User: A surface that puts acidic side chains beside exposed hydrophobic ones, next to a loop bearing lysine and arginine, asks a binder to satisfy both charges while covering greasy patches. How does a 77-residue minibinder manage that on the bacterial alkylphosphonate utilization operon protein PhnA?

Target: MNKEPKCPKCGMENTYFDSSTDLYVCPDCSHEFSTEAADDEAEDKTPRDSNGTELLTGDSVTLIKDLKVRGSSIVLKRGTKVKSIRLTEDHEEVDCKIDGTSFVLKTCFLKK

Starting binder: SLTRIKRIKRKGRRYFAWVDFPFKDKNGDYDIDEIFVEFYYIDNIIQINEVLVKNGDRELTDENYDRLGEALEEALQ

Predicted structure:
Amino acid sequence: MNKEPKCPKCGMENTYFDSSTDLYVCPDCSHEFSTEAADDEAEDKTPRDSNGTELLTGDSVTLIKDLKVRGSSIVLKRGTKVKSIRLTEDHEEVDCKIDGTSFVLKTCFLKK
Amino acid sequence: SLTRIKRIKRKGRRYFAWVDFPFKDKNGDYDIDEIFVEFYYIDNIIQINEVLVKNGDRELTDENYDRLGEALEEALQ
């Protein structure tokens, strides 16, 4: 099931992103909206590893499984160590540098 | 290729693309659908973060991601 943002006006989950306005559009009620500001107060935004341990910039982590980098031929191997992560504005992702190359990895695939 | 990149926008370090993408059915025929792609392009490497399919609930295969990544990389070169 695709996780499209719900329309905040009618609650339908069939919204799509309109490139001409940079907003999501509900095809049922024609409401246009952005998802970024609406959910900040309701969610725990603490970045956590696969075990629920809080992550901080500068932490060392290890990949818990092989990760194929979608859109490229790169596979990051289970057990690869990242010596220093950087937190991002998205609590579910971190910036990493592995062998001189920058990646954005989901926190759920890491362990501290 | 049947993959057509219609538009690419950049907002900070994130890229967004609207793509007509040929999905292959069991008969070997292509069913073209519009997808919306959020991705990073850092150090000349495409890293696809999210794909939304306009019509339906398709999930992209690894082969689909490879073809999409190649098309996006070509468009940005």

Expert: All structures and binding outcomes here are computed predictions, with nothing measured experimentally. Each mutant is compared with the template, the best design so far, and every replacement is in the binder.

User: I45, on the fourth strand, rests against target I74. What does I45L do?

Expert: The mutant ranks about level, so the template stays. The binder shifts, with leucine touching target I74 and F103 and binder Q47 reaching target S102 and F103, but these additions bring no clear gain.

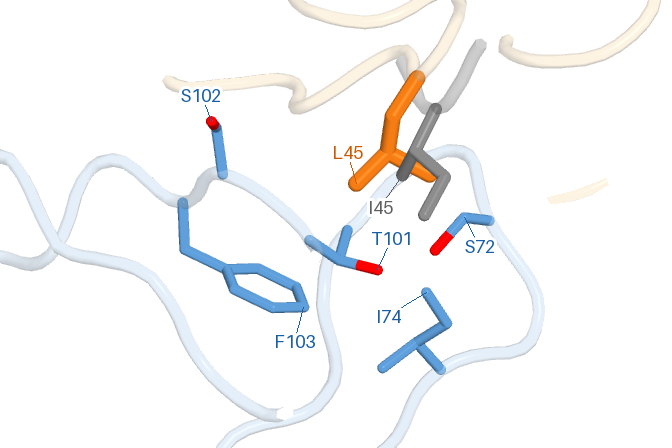
I45L, with the old side chain gray, the new one orange, and target S72, I74, T101, S102 and F103 blue. Here and below, any dashes link polar atoms that lie close in one sampled model; some don't hold up in repeat predictions, and the text doesn't count them.

User: Y40, on the third strand, hydrogen-bonds to target E93 and lies against V104. What about Y40D?

Expert: It scores far below the template, and the model cannot place the binder reliably. Aspartate probably leaves target V104 uncovered while bringing negative charge toward E93.

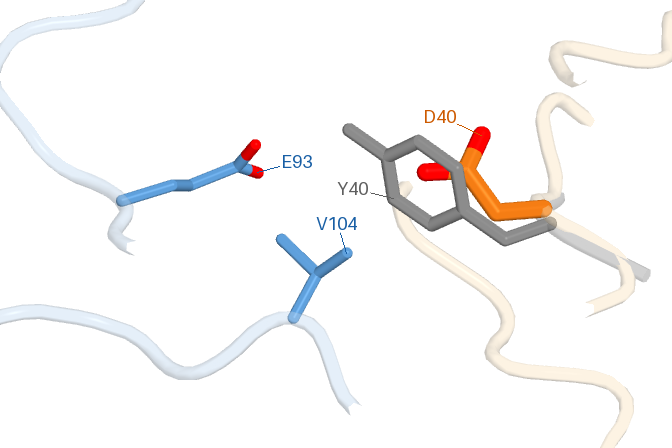
Y40D overlaid on the template's pose, with target E93 and V104.

User: Loop residue R13 forms a salt bridge with target D95. How does R13M fare?

Expert: The modelled interaction gets much weaker, leaving no dependable binding geometry. Methionine is long but uncharged, so losing the salt bridge is the likely cause.

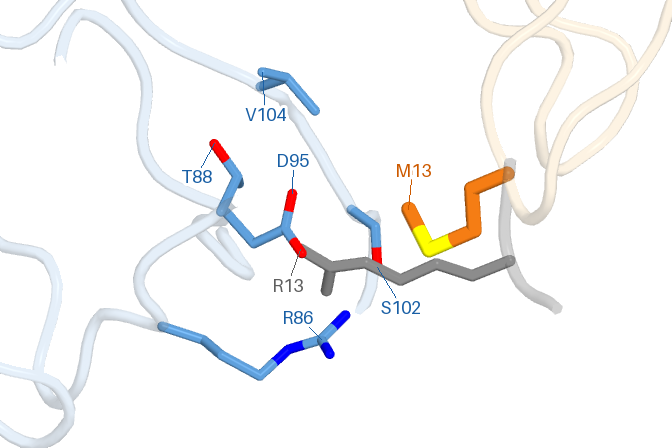
R13M near target R86, T88, D95 and V104.

User: Does Y40E change things at the tyrosine's contact with target E93 and V104?

Expert: This mutant ranks far lower, with its placement uncertain. Glutamate reaches farther than aspartate but presumably shares its problems: no ring, and an acid facing an acid.

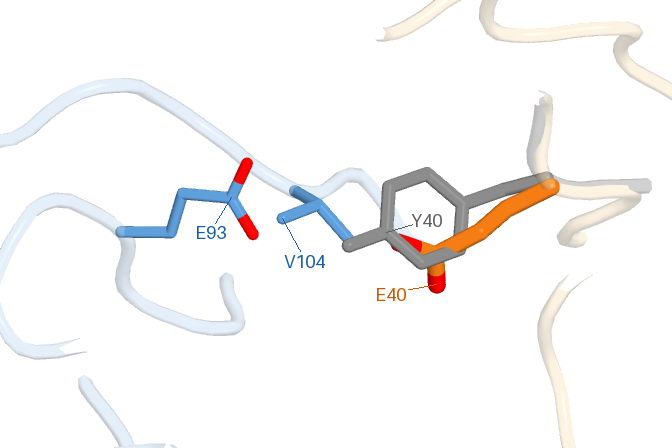
Y40E superimposed on the template's pose, beside target E93 and V104.

User: And Y40K, putting a positive charge by those same target residues?

Expert: By the model, it is much less likely to bind, and no trustworthy arrangement emerges. Since either charge fares badly, the loss of tyrosine's ring and hydroxyl is a better explanation than repulsion alone.

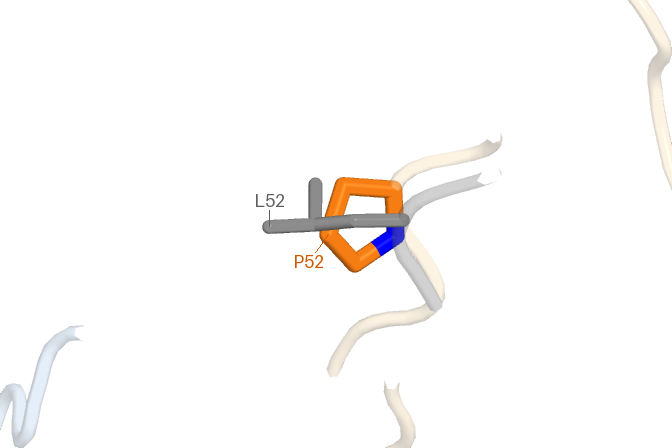
Y40K with target E93 and V104.

User: L52, on the fourth strand, has no consistent contact with the target. What follows from L52P?

Expert: The ranking hardly moves, and the template is retained. The binder shifts, and proline makes no lasting contact either. Proline often disrupts strands, but seems tolerated here.

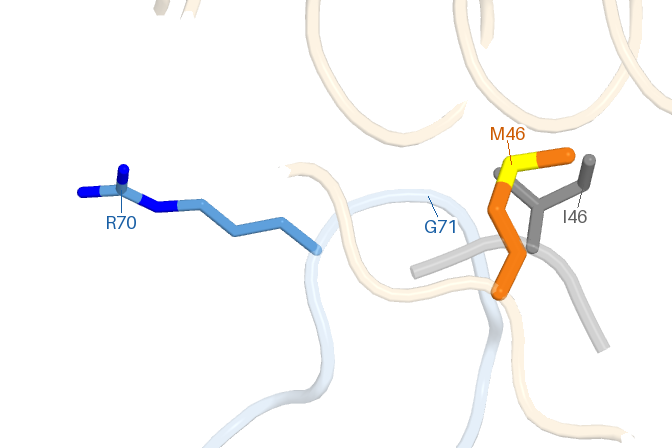
L52P, with the old binder overlaid on the new pose and no target residue close enough to draw.

User: I46, on that strand, sits against target G71. What happens with I46M?

Expert: It ranks far below the template, without a reliable docking position. Isoleucine's branched shape may support the strand against the target's loop in a way that flexible methionine cannot.

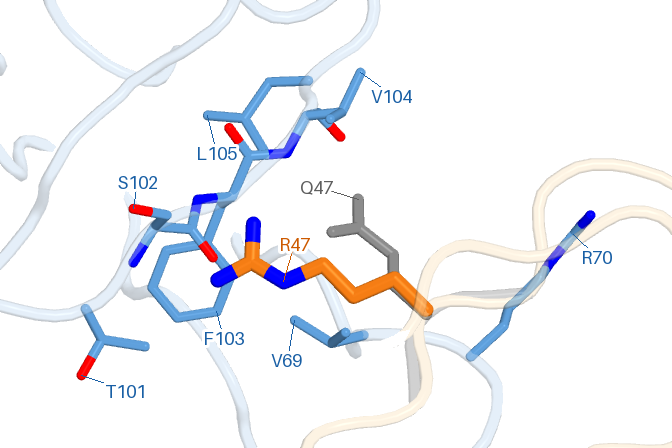
I46M laid onto the template's pose, near target R70 and G71.

User: First-strand K9 has no stable target partner, while fourth-strand Q47 touches target V69 and V104 and hydrogen-bonds to the V104 backbone. What about K9A with Q47R?

Expert: Together they make the modelled interaction much weaker, and the complex becomes uncertain. Arginine may fit poorly in glutamine's largely hydrophobic niche, though neither replacement is tested alone.

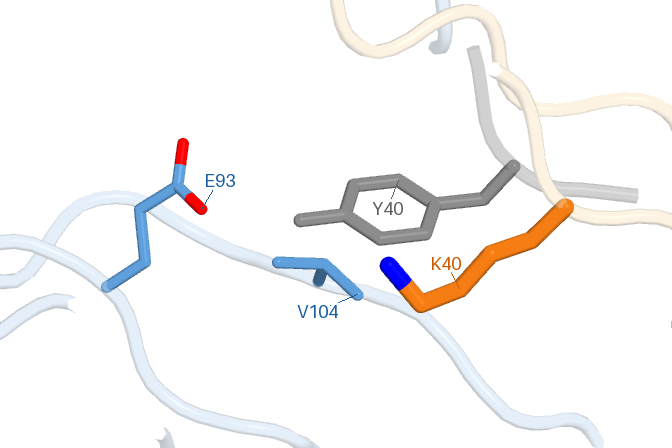
Q47R on the template's pose, with target V69, R70, F103 and V104.

User: E73, in the helix, makes no regular contact with the target. How does E73K compare?

Expert: It scores above the template and takes its place. Lysine finds no steady partner either, but the binder shifts and its I48 and N49 gain backbone hydrogen bonds to target R70. Reduced repulsion from this acidic target might contribute; direct contacts at position 73 offer no explanation.

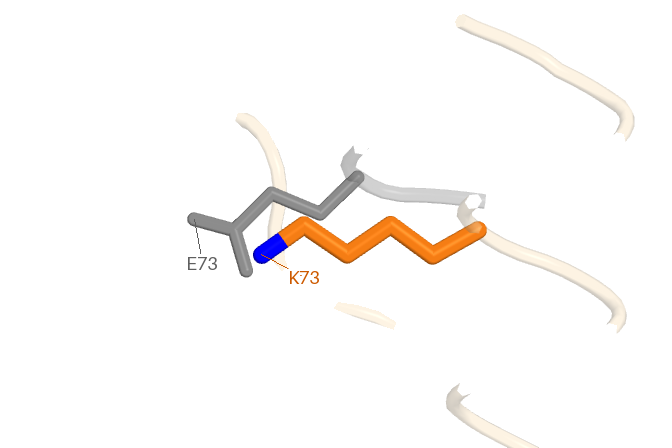
E73K, with no target residue near enough to show.

User: In this template, second-strand R14 forms salt bridges with target D18 and D90 and hydrogen-bonds to S20. Third-strand F36 touches target Y16 and P27. What do R14K and F36L do?

Expert: The mutant scores about the same and is not adopted. Lysine keeps only the bridge to target D90, leucine loses the ring's contacts, and the newly gained bonds to target R70 disappear. Those interactions appear dispensable here.

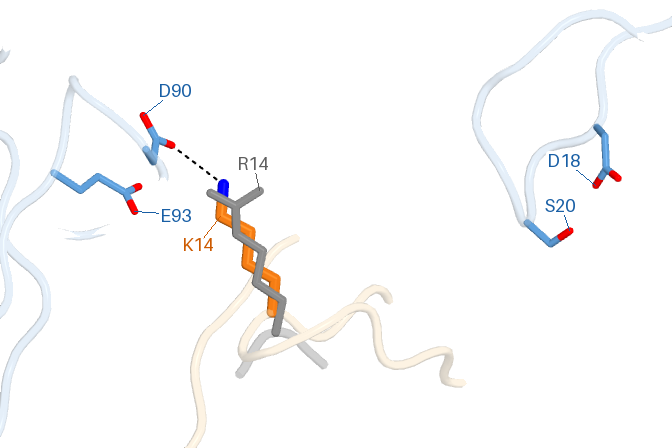
R14K among target D18, S20, D90 and E93.

User: F16, on the second strand, leans on target Y16. What does F16M change?

Expert: The ranking is essentially unchanged, so the template stands. Methionine has no persistent contact, suggesting that the aromatic pairing contributes little.

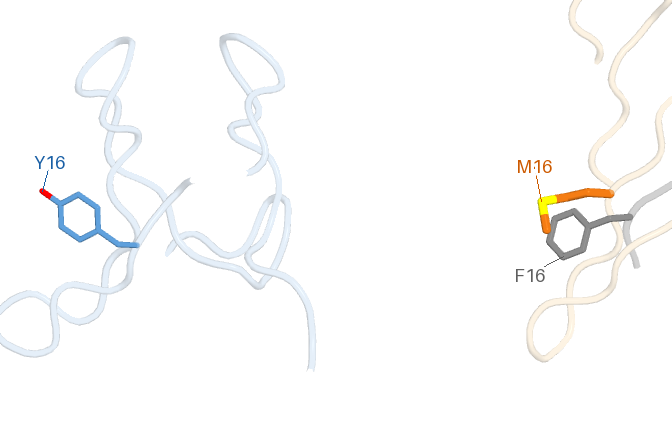
F16M beside target Y16.

User: What if Y40A replaces the tyrosine facing target E93 and V104, alongside K54S at a loop position with no regular target contact?

Expert: The pair scores far lower. Neither new residue engages the target. The binder shifts, bringing I42 onto target V104 but losing I46's contact with target G71 and the I48 and N49 backbone bonds to target R70. Tyrosine loss would fit the other Y40 mutants, although K54S cannot be excluded.

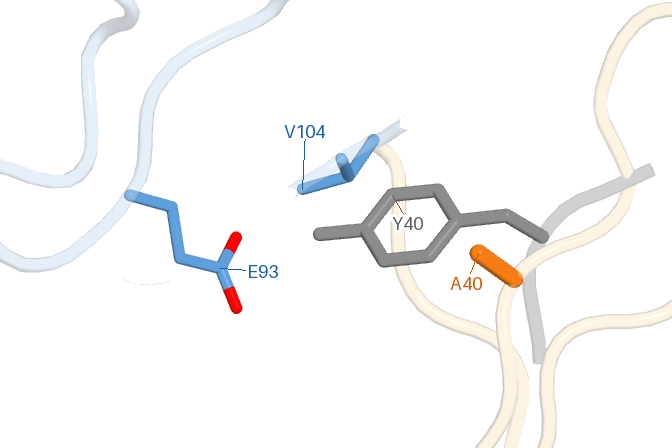
Y40A with target E93 and V104.

User: Back at the loop's salt bridge to target D95, how does R13G do?

Expert: It ranks lower. Glycine makes no lasting contact, again pointing to the value of arginine's charge. The drop is smaller than with methionine, but the templates differ.

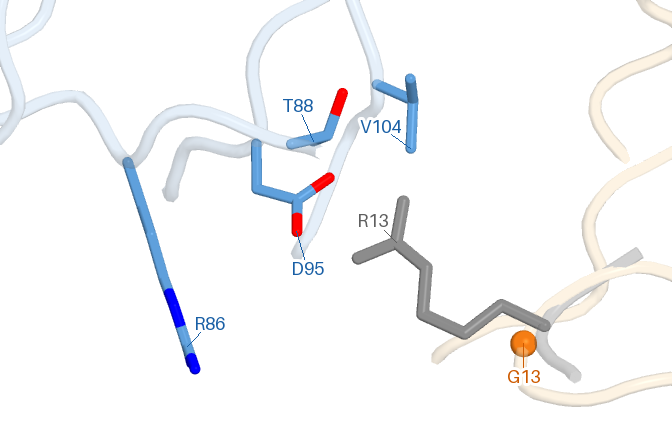
R13G near target R86, T88, D95 and V104.

User: I46 now touches target G71 and makes a backbone hydrogen bond to S72, while helix residue G69 grazes target G71. What comes of I46Q with G69Y?

Expert: This mutant is far less likely to bind, by the model. It docks differently, with glutamine against target F103 and bonded to the V104 backbone, and tyrosine against target R70. Lost branching or added bulk could each upset the earlier fit.

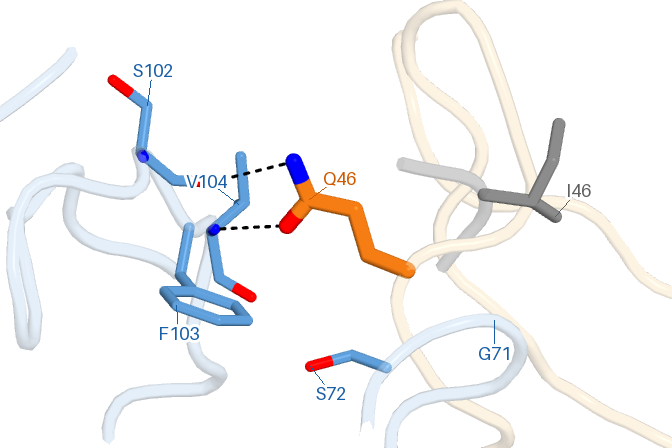
I46Q with target G71, S72, F103 and V104.

User: K9 hydrogen-bonds to the backbone of target D28 in the current template. What about K9T?

Expert: It ranks roughly even and is not carried forward. Threonine loses the bond, which therefore seems to matter little.

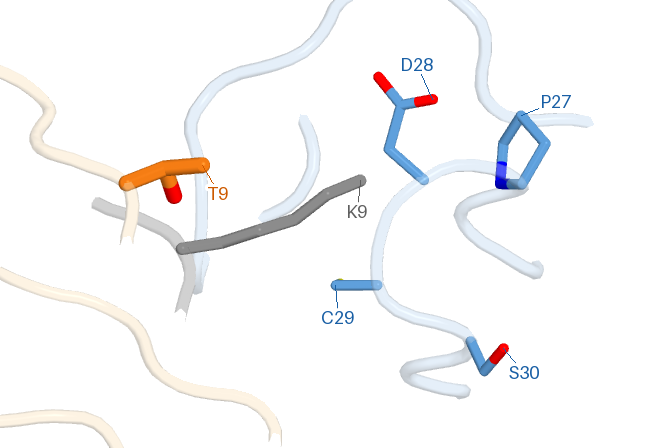
K9T near target P27, D28, C29 and S30.

User: E50, on the fourth strand, only brushes target R70. What is the effect of E50L?

Expert: The modelled interaction gets stronger, making this the template. Leucine settles against target Y16, although binder I48 and N49 lose the backbone bonds to target R70 that came with E73K. Trading a marginally used charge for hydrophobic contact probably outweighs that loss.

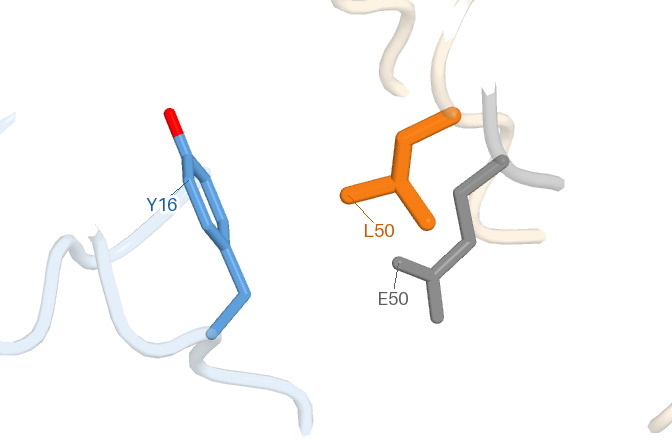
E50L beside target Y16.

User: Loop residue T3 has no stable target contact. Fourth-strand I48 lies against target R70 and G71, pairing backbone to backbone with R70. What do T3I and I48Y do?

Expert: The mutant ranks higher and becomes the template. I3 has no steady partner, while Y48 rests on target K68 and pairs with its backbone. As the binder shifts, R13 gains a salt bridge to target E93 and contact with V104, and R14 bridges to target E92. Binder D43 and I45 release target S102 and I74, respectively. The altered strand pairing may suit the site better, but the two replacements are not separated.

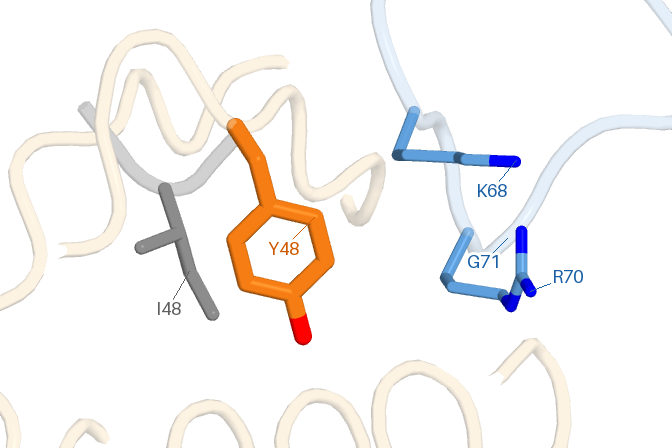
I48Y with target K68, R70 and G71.

User: Which design is best overall?

Expert: The one carrying T3I, I48Y, E50L and E73K ranks far above the start, with a confidently predicted interface.

Its sequence: SLIRIKRIKRKGRRYFAWVDFPFKDKNGDYDIDEIFVEFYYIDNIIQYNLVLVKNGDRELTDENYDRLGEALKEALQ

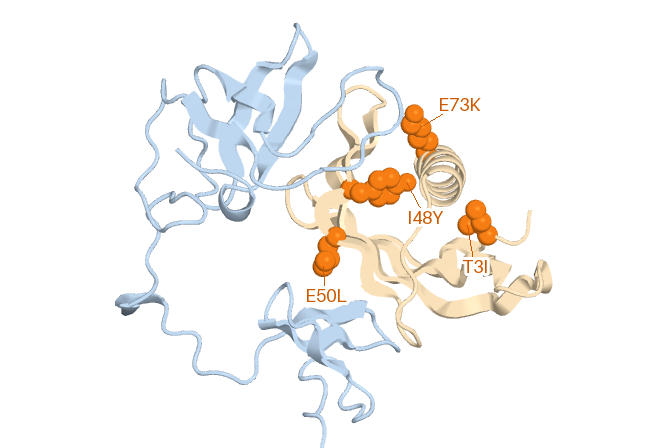
The whole final complex, with the target pale blue, the binder pale orange and side chains that differ from the start as orange spheres.

User: What does this target want from a binder?

Expert: The predictions favor positive side chains facing the target's acidic patch: arginine at binder position 13 for E93 and D95, and a basic residue at 14 near D90. Beside them, they favor tyrosine at 40, which hydrogen-bonds to target E93 and covers V104 and K106.

Along the fourth strand, the favored design pairs the backbones of I46 and Y48 with target R70 and K68. It fits Q47 against target V69 and L76 with a hydrogen bond to the V104 backbone, and has leucine rather than glutamate at 50. Binder acids meet the target's bases, E38 at K106, D62 at K68 and R70, and D66 at R70, though no mutant tests these.

The predictions argue against removing the charge at 13, putting charged residues at 40, or exchanging isoleucine for methionine at 46. Alanine at 40, glutamine at 46 and arginine at 47 also look risky, though that evidence comes only from paired replacements.